Substitutions in an antibody Fv against a heavy-metal-associated domain

A surface that mixes small nonpolar side chains with carboxylates poses a double problem: a binder must cover the nonpolar patch closely without stranding the neighboring charges away from water. The site examined here, on a heavy-metal-associated domain-containing protein from Bacillota, was of this kind, with alanines, leucines and a cysteine lying among acidic residues. All structures and outcomes below came from a model that predicts structure, and real binding may differ.

Target sequence: MKRVIEVEGMCCKRCAERAERKLCLLDGVTGAKANFKKGIIFVETTLPDEALAACVTSAGFTVKAIRERRGIFS

Starting Fv: VH: QVQLQQSGTELVMPGASVKMSCKASGYTFKNSSNHWVKQRPGQGLEWIGSILIDSGKTSHNEKFKGKATLTVDESSSTAYMQLSSLTSEDSAVYFCSRDNDRSYAMAYWGQGTSVTVSS VL: DIVLTQSPAILSVSPGERVSFSCRASQNVQIFLHWYQQRTNESPRLIIKYAHLLSSGIPSRFSGSGSGTDFTLSINSVESEDIADYYCQQNRRLPYTFGGGTKLELK

The two are predicted to dock like this:
């Protein structure tokens, strides 16, 4: 299932890479891609929203919202 | 308000079986699991197993495989646990609980069912 | 099985004091660690989810921290209603396990 995490505090590429790394290390996450300019993280996961929020918060960012990503052209 | 109502106290003979229930009322979340937890007098908490409400799929603590059988009636939102071949070590309070969205953070708890196995 | 070791077994404090509860996991549980309160003759009550998220309805004097193997539950100003047993629980690996508990009591 694909999720979009809206965050504050992810200000640079190194911040984005830290967020991606922390998420990808979690059991149940198969992919993570952060866009620091838009302040969003795309995550492929079976985890509940609260687990994702806990991980992102532990990386030093503030979670604004988590939503399901609608499908896009492949 | 989510409430979990468990069945009443059981006084039983060694070797018997008991089946207890846990009925949820109020709003329940999609994809919730029912969990069963054992607490012997003066002791801590021990996870027995969990069952997905919508599918009936189970996971068990290996220690309780063969001892505890978990089932669910989705239409009545009621989970059941049967304990077989009872011994004095099975004398305990048995809690049911539910999580939200398969989180396994047990947010809702029943009042407990006390089981006493006579010696 | 992942063993959760809680220390100390008993905490004795005066009202208003800050108190901390320790939970150490025998294996890395990442953030999959939760805290419960159980008052005498009551059912457990979820206080902290995923190491640091406060559960709904729980007073802000409670907080959680840690990841991996070392976790802490804190109460920044203990109140008499906080007298209870406290348990940590992990759900990273089957079987899911609880710590042995820490009893909080008043001096």
């Amino acid at each position: 299932m694909k999720r979009v995490i809206e965050v504050e505090g992810m200000c640079c590429k190194r911040c984005a890479e830290r967020a991606e790394r922390k998420l990808c290390l979690l059991d149940g996450v198969t992919g993570a891609k952060a866009n620091f300019k838009k302040g969003i993280i795309f995550v492929e996961t079976t985890l509940p929203d609260e687990a994702l929020a806990a991980c992102v918060t532990s990386a030093g960012f503030t979670v604004k919202a988590i939503r399901e990503r609608r499908g896009i052209f492949s | 308000q989510v409430q979990l109502q468990q069945s009443g106290t059981e006084l039983v003979m060694p070797g018997a079986s008991v089946k207890m229930s846990c009925k949820a009322s109020g709003y329940t979340f999609k994809n919730s699991s029912n969990h069963w937890v054992k607490q012997r007098p003066g002791q801590g908490l021990e996870w027995i197993g969990s069952i997905l409400i919508d599918s009936g799929k189970t996971s068990h603590n290996e220690k309780f495989k063969g001892k505890a059988t978990l089932t669910v009636d989705e239409s009545s939102s009621t989970a059941y646990m049967q304990l077989s071949s009872l011994t004095s070590e099975d004398s305990a309070v048995y809690f049911c609980s539910r999580d939200n969205d398969r989180s396994y953070a047990m947010a809702y708890w029943g009042q407990g069912t006390s089981v006493t196995v006579s010696s | 099985d992942i063993v959760l070791t809680q220390s100390p077994a008993i905490l004795s404090v005066s009202p208003g004091e800050r108190v901390s509860f320790s939970c150490r996991a025998s294996q890395n549980v990442q953030i999959f660690l939760h805290w419960y309160q159980q008052r005498t003759n009551e059912s457990p009550r979820l206080i902290i989810k995923y190491a640091h998220l406060l559960s709904s309805g729980i007073p802000s004097r409670f907080s959680g921290s840690g990841s991996g193997t070392d976790f802490t539950l804190s109460i920044n100003s203990v109140e008499s209603e906080d007298i209870a047993d406290y348990y940590c629980q992990q759900n990273r690996r089957l079987p899911y396990t609880f710590g042995g508990g820490t009893k909080l009591e008043l001096k």

Residues were numbered sequentially along each chain, without an antibody numbering scheme. In the starting model, the light chain made the contacts, reaching the target's helix around E50 to S58 and the nearby loop residues L26, D27 and L47. Each mutant was made from the best design so far and compared with it.

(1) Light I31L/L53A was predicted to be deleterious. Light I31, in CDR-L1, had rested against target L26, A51 and C55, while light L53, in CDR-L2, had covered target E50 and A54. The mutant could not be placed on the target with confidence, so its contacts were unknown. Leucine merely moves the branch of isoleucine, whereas alanine removes most of a side chain, so lost coverage of the helix was a plausible cause. The starting design was retained.

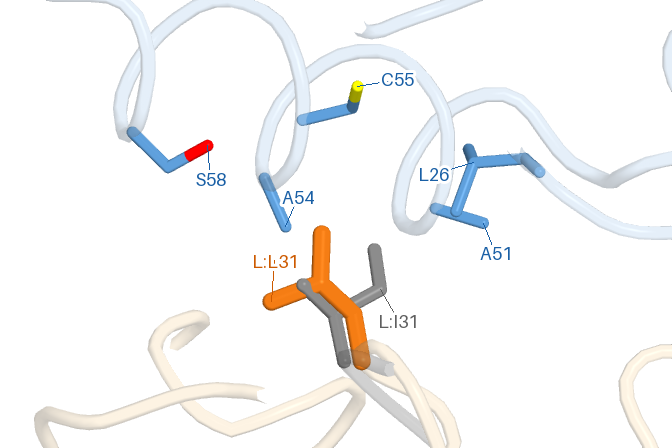
Light I31L near target L26, A51, A54, C55 and S58, with the old side chain in gray, the new one in orange and target residues in blue. Each close-up shows one of several predicted models, with close polar atoms joined by dashes; the description keeps to bonds found in a majority of the models.

(2) Light Q30L/R93E was strongly disfavored by the calculation. Light Q30, in CDR-L1, had hydrogen-bonded to the backbone of target L25 and D27 and lain against L26, and light R93, in CDR-L3, had formed a salt bridge with target D27. No reliable model of the new complex emerged. A leucine side chain cannot form hydrogen bonds, and glutamate would bring a like charge toward the aspartate, so either substitution could have been responsible. Neither was kept.

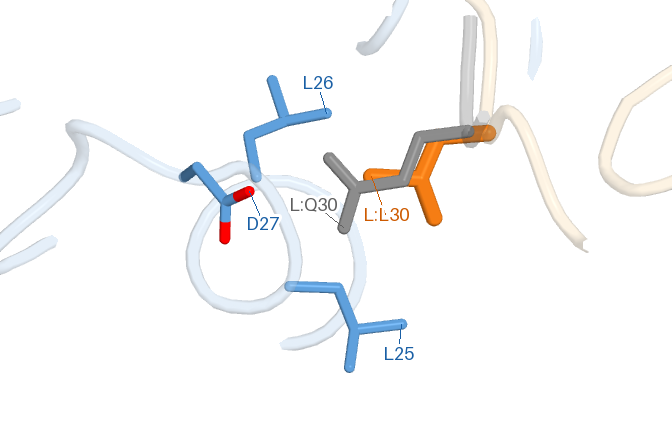
Light Q30L beside target L25, L26 and D27.

(3) For light I31L/H52N, the predicted effect was positive. Light L31 lay against target A54 and C55, giving up the isoleucine's contacts with L26 and A51. In CDR-L2, light H52 had touched target S58, whereas N52 settled against A54 and hydrogen-bonded to its backbone. A short amide suits an alanine-rich helix, where the main chain offers polar partners that the side chains lack. The gain could not be divided between the substitutions, but I31L was evidently acceptable in this setting, which pointed to L53A as the likelier liability in mutant 1. This became the best design so far.

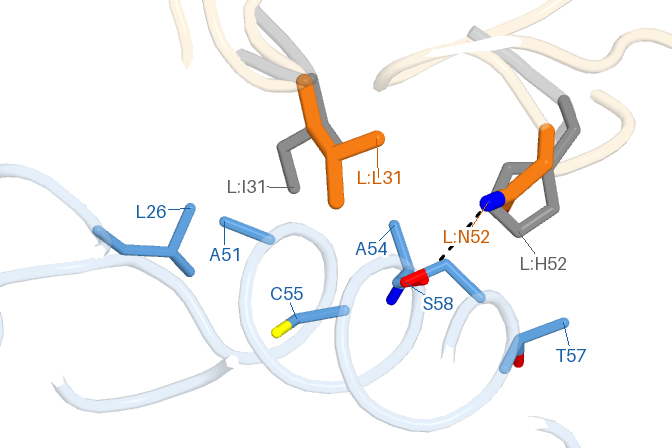
Light I31L/H52N with target L26, A51, A54, C55, T57 and S58.

(4) Heavy N100T/Y104K was predicted to boost binding. Neither CDR-H3 position had made a persistent contact with the target; afterward T100 still made none, and K104 only grazed target P48. The larger change was in the residues between them. The backbone of heavy R102 now hydrogen-bonded to the backbone of target D49 and E50, and heavy S103 hydrogen-bonded to E50. The benefit therefore appeared indirect, perhaps arising from a different loop conformation or from added positive charge near an acidic stretch. Both substitutions were carried forward.

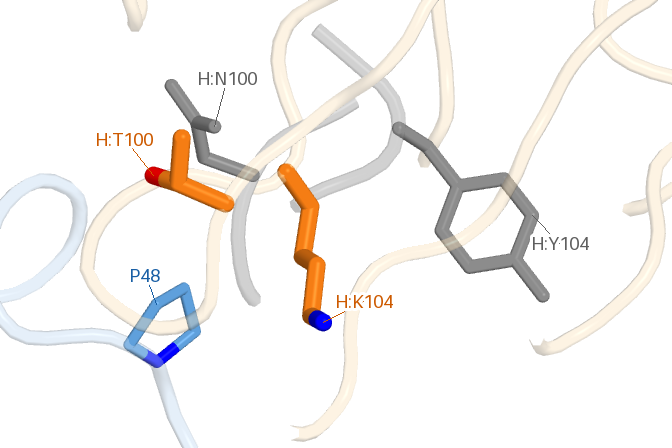
Heavy N100T/Y104K, shown with target P48.

(5) Light F32Y/Y50H was predicted to diminish binding sharply. Light F32 had made a nonpolar contact with target L47, and the ring of light Y50 had spread over target E50, A51 and A54. The position of the mutant on the target was uncertain. Adding a hydroxyl near a leucine and substituting a smaller, more polar ring over the alanines could each have spoiled a close fit. The pair was discarded.

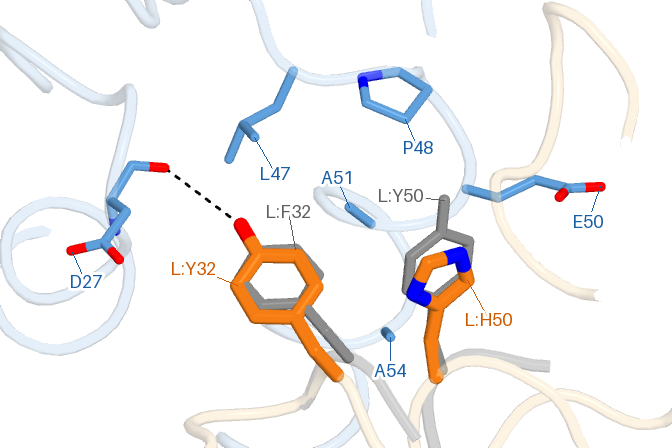
Light F32Y/Y50H among target D27, L47, P48, E50, A51 and A54.

(6) The calculation strongly disfavored heavy S103N/light Y50S. Heavy S103 had both touched and hydrogen-bonded to target E50, which light Y50 also covered, so the substitutions altered the surroundings of the same glutamate. No dependable binding arrangement was found. Serine is too small to span the helix face as tyrosine did, which may have been the main cost, although a contribution from the asparagine could not be excluded. The best design so far was unchanged.

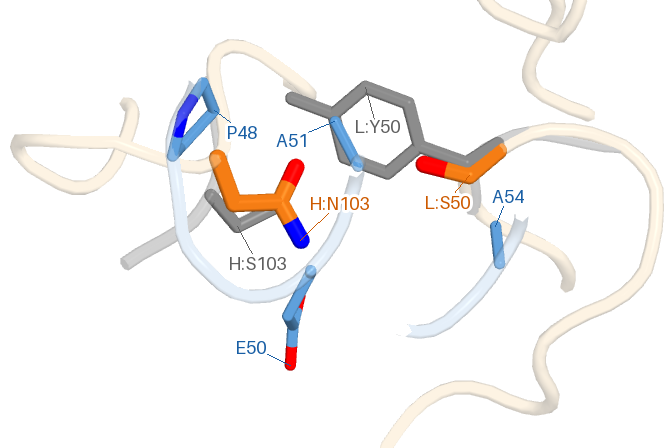
Heavy S103N/light Y50S superimposed on the earlier design's pose, with target P48, E50, A51 and A54.

(7) Heavy R102K/light Y50H had a large negative predicted effect. Heavy K102 preserved the arginine's salt bridge with target D49 and its backbone hydrogen bond to E50, losing only the backbone bond to D49. Light H50 touched the same target residues as the tyrosine: E50, A51 and A54. These modest differences did not explain so large a decline. Because every mutant lacking light Y50 had fared poorly, the broad tyrosine ring may have supplied a fit that histidine could not match even when touching the same residues. Neither substitution was adopted.

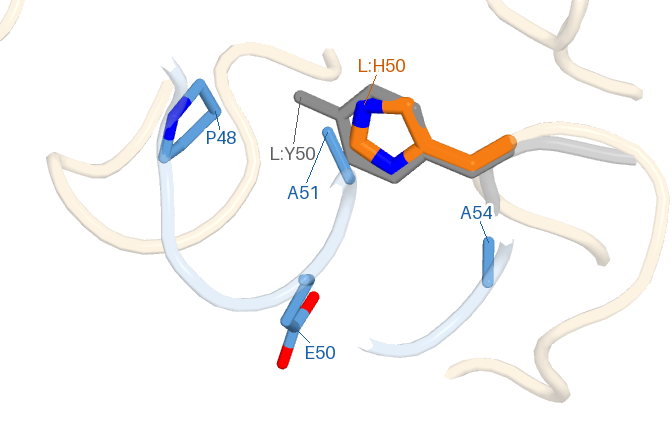
Light Y50H with target P48, E50, A51 and A54.

(8) Heavy R102A/light R92K was predicted to be neutral. Heavy A102 lost the salt bridge with target D49 but kept the backbone hydrogen bonds to D49 and E50, which do not require a particular side chain. Light K92, in CDR-L3, maintained the arginine's salt bridge with target D27 and also lay against that residue. Elsewhere, heavy K104 moved closer to target P48, heavy S103 no longer packed against E50, and light R93 lost its salt bridge with D27. Unless these changes offset one another, the charge at heavy 102 contributed little. With no clear gain, the mutant was set aside.

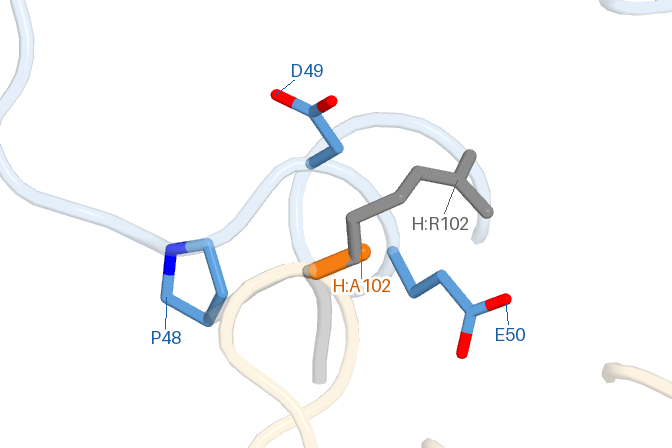
Heavy R102A beside target P48, D49 and E50.

(9) Light Q30R/N52M was predicted to be highly deleterious. Light R30 still hydrogen-bonded to the backbone of target L25, but lost the glutamine's bond to D27 and its contact with L26. Light M52 extended the asparagine's contacts with target A54 and T57 to S58, at the expense of the hydrogen bond to the A54 backbone. Heavy K104 gained contact with target P48, while light L53 lost contact with A53. The result suggested that well-placed amides were worth more here than longer side chains, without showing which amide mattered more. Both were retained.

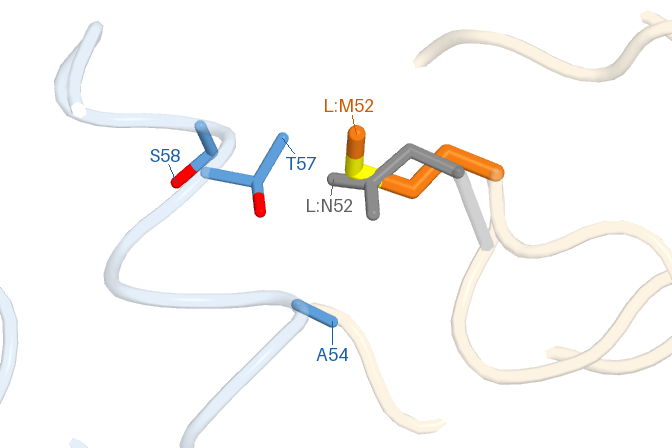
Light N52M with target A54, T57 and S58.

(10) The predicted effect of light Q30F/L53N was strongly negative. The model gave no trustworthy placement for this mutant. Phenylalanine could not have reproduced the hydrogen bonds from light Q30 to the target backbone, and asparagine would have put a polar group where light L53 had covered target E50, A53 and A54. Both changes resembled earlier unfavorable ones, and neither was taken further.

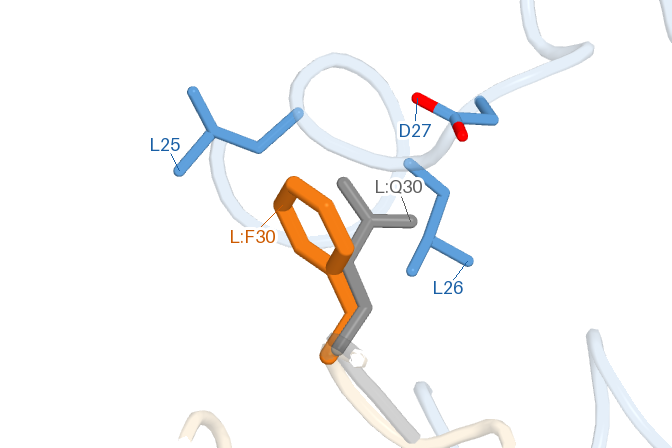
Light Q30F overlaid on the earlier design's pose, near target L25, L26 and D27.

(11) Heavy S103M/light L53Y was predicted to leave binding essentially unchanged. Heavy M103 exchanged the serine's interactions with target E50 for a nonpolar contact with L47, and the backbone hydrogen bonds of heavy R102 disappeared. Light Y53 still covered target E50 and A53, though no longer A54. Light Y50 shifted from target A54 toward P48, and light F32 gained contact with D27. New packing may have compensated for the lost hydrogen bonds, and light 53 appeared to tolerate another large, mostly nonpolar side chain. The best design so far was kept.

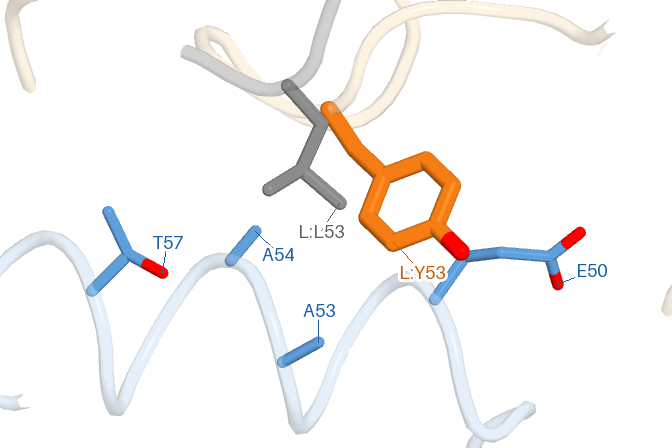
Light L53Y with target E50, A53, A54 and T57.

(12) Heavy S103R/light Y50K was predicted to reduce binding greatly. The complex could not be modelled with confidence, so there was no evidence that either new positive charge paired with target E50, which both original residues had contacted. A flexible, charged lysine was probably a poor replacement for the ring that had covered target A51 and A54, although the bulky arginine may also have interfered. The mutant was dropped.

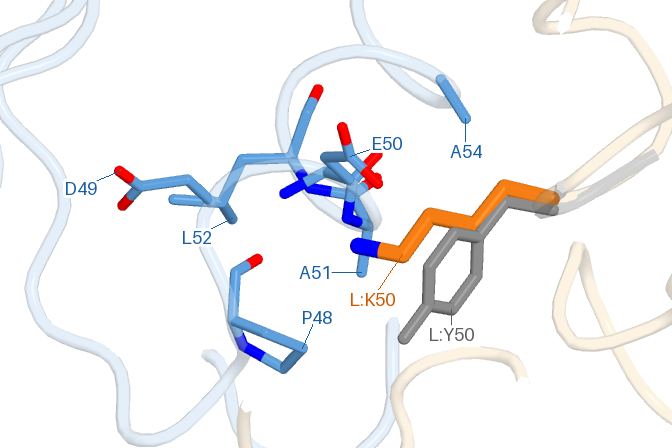
Heavy S103R/light Y50K placed on the earlier design's pose, in a view of light Y50K with target P48, D49, E50, A51, L52 and A54.

(13) Heavy K104Y/light L31I, which restored two starting residues, was strongly disfavored by the calculation. Light I31 touched target L26 and A51 in addition to the leucine's A54 and C55, so it reached more of the surface. Heavy Y104, however, lost the lysine's slight contact with target P48, and the hydrogen bonds from heavy R102 and S103 to target D49 and E50 vanished. Since heavy T100 was still present, this suggested that K104 helped position CDR-H3, although the simultaneous light-chain change prevented a firm assignment. Heavy K104 and light L31 were retained.

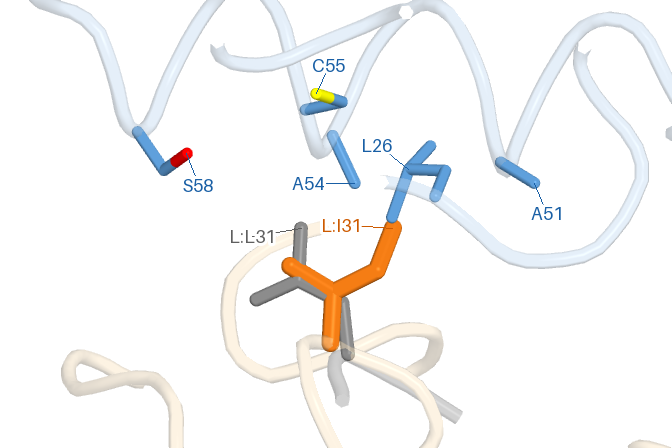
Light L31I with target L26, A51, A54, C55 and S58.

(14) Light A51D/R92Y was predicted to be beneficial. Light position 51, in CDR-L2, made no lasting target contact as either alanine or aspartate. Light Y92 replaced the arginine's salt bridge with a hydrogen bond to target D27 and also packed against it. Light L31 additionally reached target L26 and A51, and heavy K104 settled against P48. Tyrosine can both cover an aspartate and donate a hydrogen bond to it, which may have improved the fit while light R93 continued to supply the countercharge. An indirect contribution from light D51 remained possible. This mutant became the best design so far.

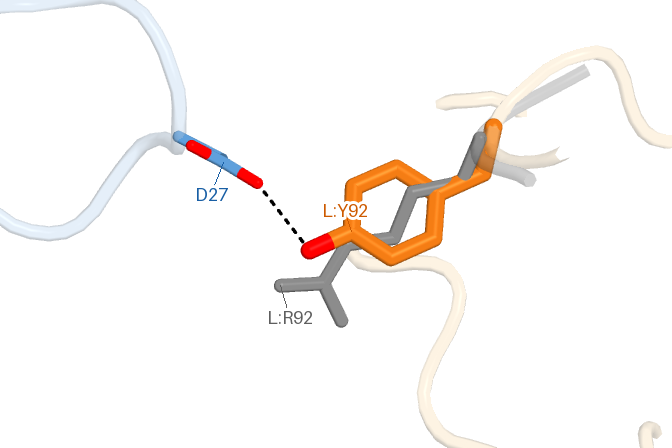
Light R92Y beside target D27.

(15) For light Q30H/R93Y, the predicted effect was markedly negative. Light H30 stayed against target L26 but made none of the glutamine's hydrogen bonds to the backbone of L25 and D27. Light Y93 lost the salt bridge with target D27 and formed no stable contact in its place. With tyrosine already at light 92, the aspartate was left without a positive partner. Either loss could have accounted for the decline, and the mutant was not kept.

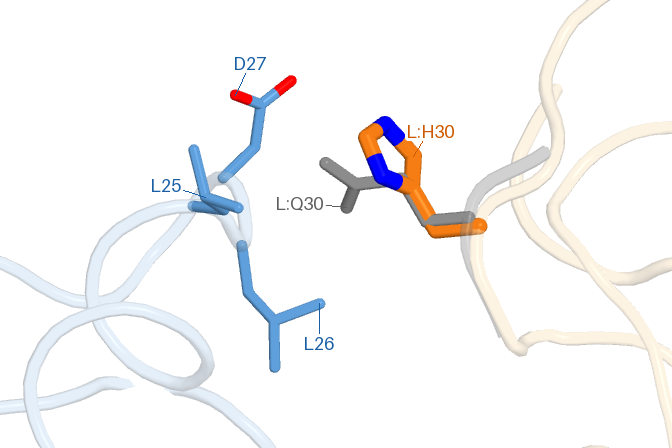
Light Q30H with target L25, L26 and D27.

The best design overall was mutant 14, carrying heavy N100T/Y104K and light I31L/A51D/H52N/R92Y. The calculation favored it by a wide margin over the starting Fv and modelled its interface with confidence.

Final Fv: VH: QVQLQQSGTELVMPGASVKMSCKASGYTFKNSSNHWVKQRPGQGLEWIGSILIDSGKTSHNEKFKGKATLTVDESSSTAYMQLSSLTSEDSAVYFCSRDTDRSKAMAYWGQGTSVTVSS VL: DIVLTQSPAILSVSPGERVSFSCRASQNVQLFLHWYQQRTNESPRLIIKYDNLLSSGIPSRFSGSGSGTDFTLSINSVESEDIADYYCQQNYRLPYTFGGGTKLELK

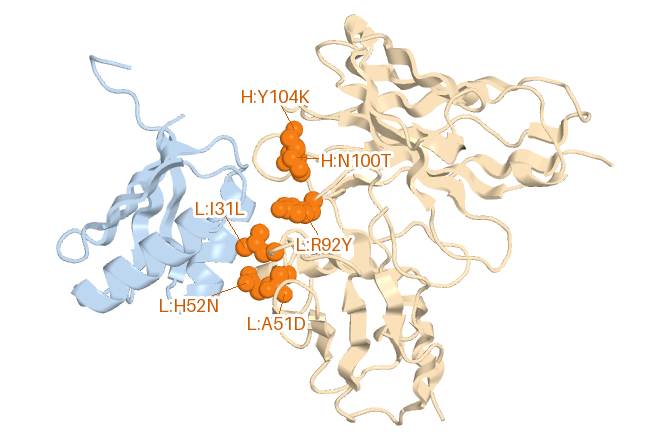
The whole final complex, with the target in pale blue, the binder in pale orange and side chains that differ from the start as orange spheres.

Because substitutions were made in pairs, the preferences of individual positions remained inferences. Over the target helix, the predictions favored broad, largely nonpolar coverage: tyrosine at light 50 against E50 and A51, leucine at light 31 against L26, A51, A54 and C55, and leucine or possibly tyrosine at light 53. Light F32 covered target L47. For the target's exposed backbone, they favored amides, with light Q30 bonding to L25 and D27 and light N52 to A54.

At the acidic residues, the favored design paired target D27 with tyrosine at light 92 and arginine at light 93, and target E50 with light framework K49. Lysine at heavy 104, introduced with T100, accompanied a CDR-H3 arrangement that hydrogen-bonded to target D49 and E50, while the side chains at heavy 102 and 103 appeared more negotiable. The changes to avoid, according to the predictions, were replacing light Q30 or Y50, shrinking light 53 or making it a small polar residue, exchanging light N52 for methionine, placing an acidic or aromatic residue at light 93, and returning heavy 104 to tyrosine.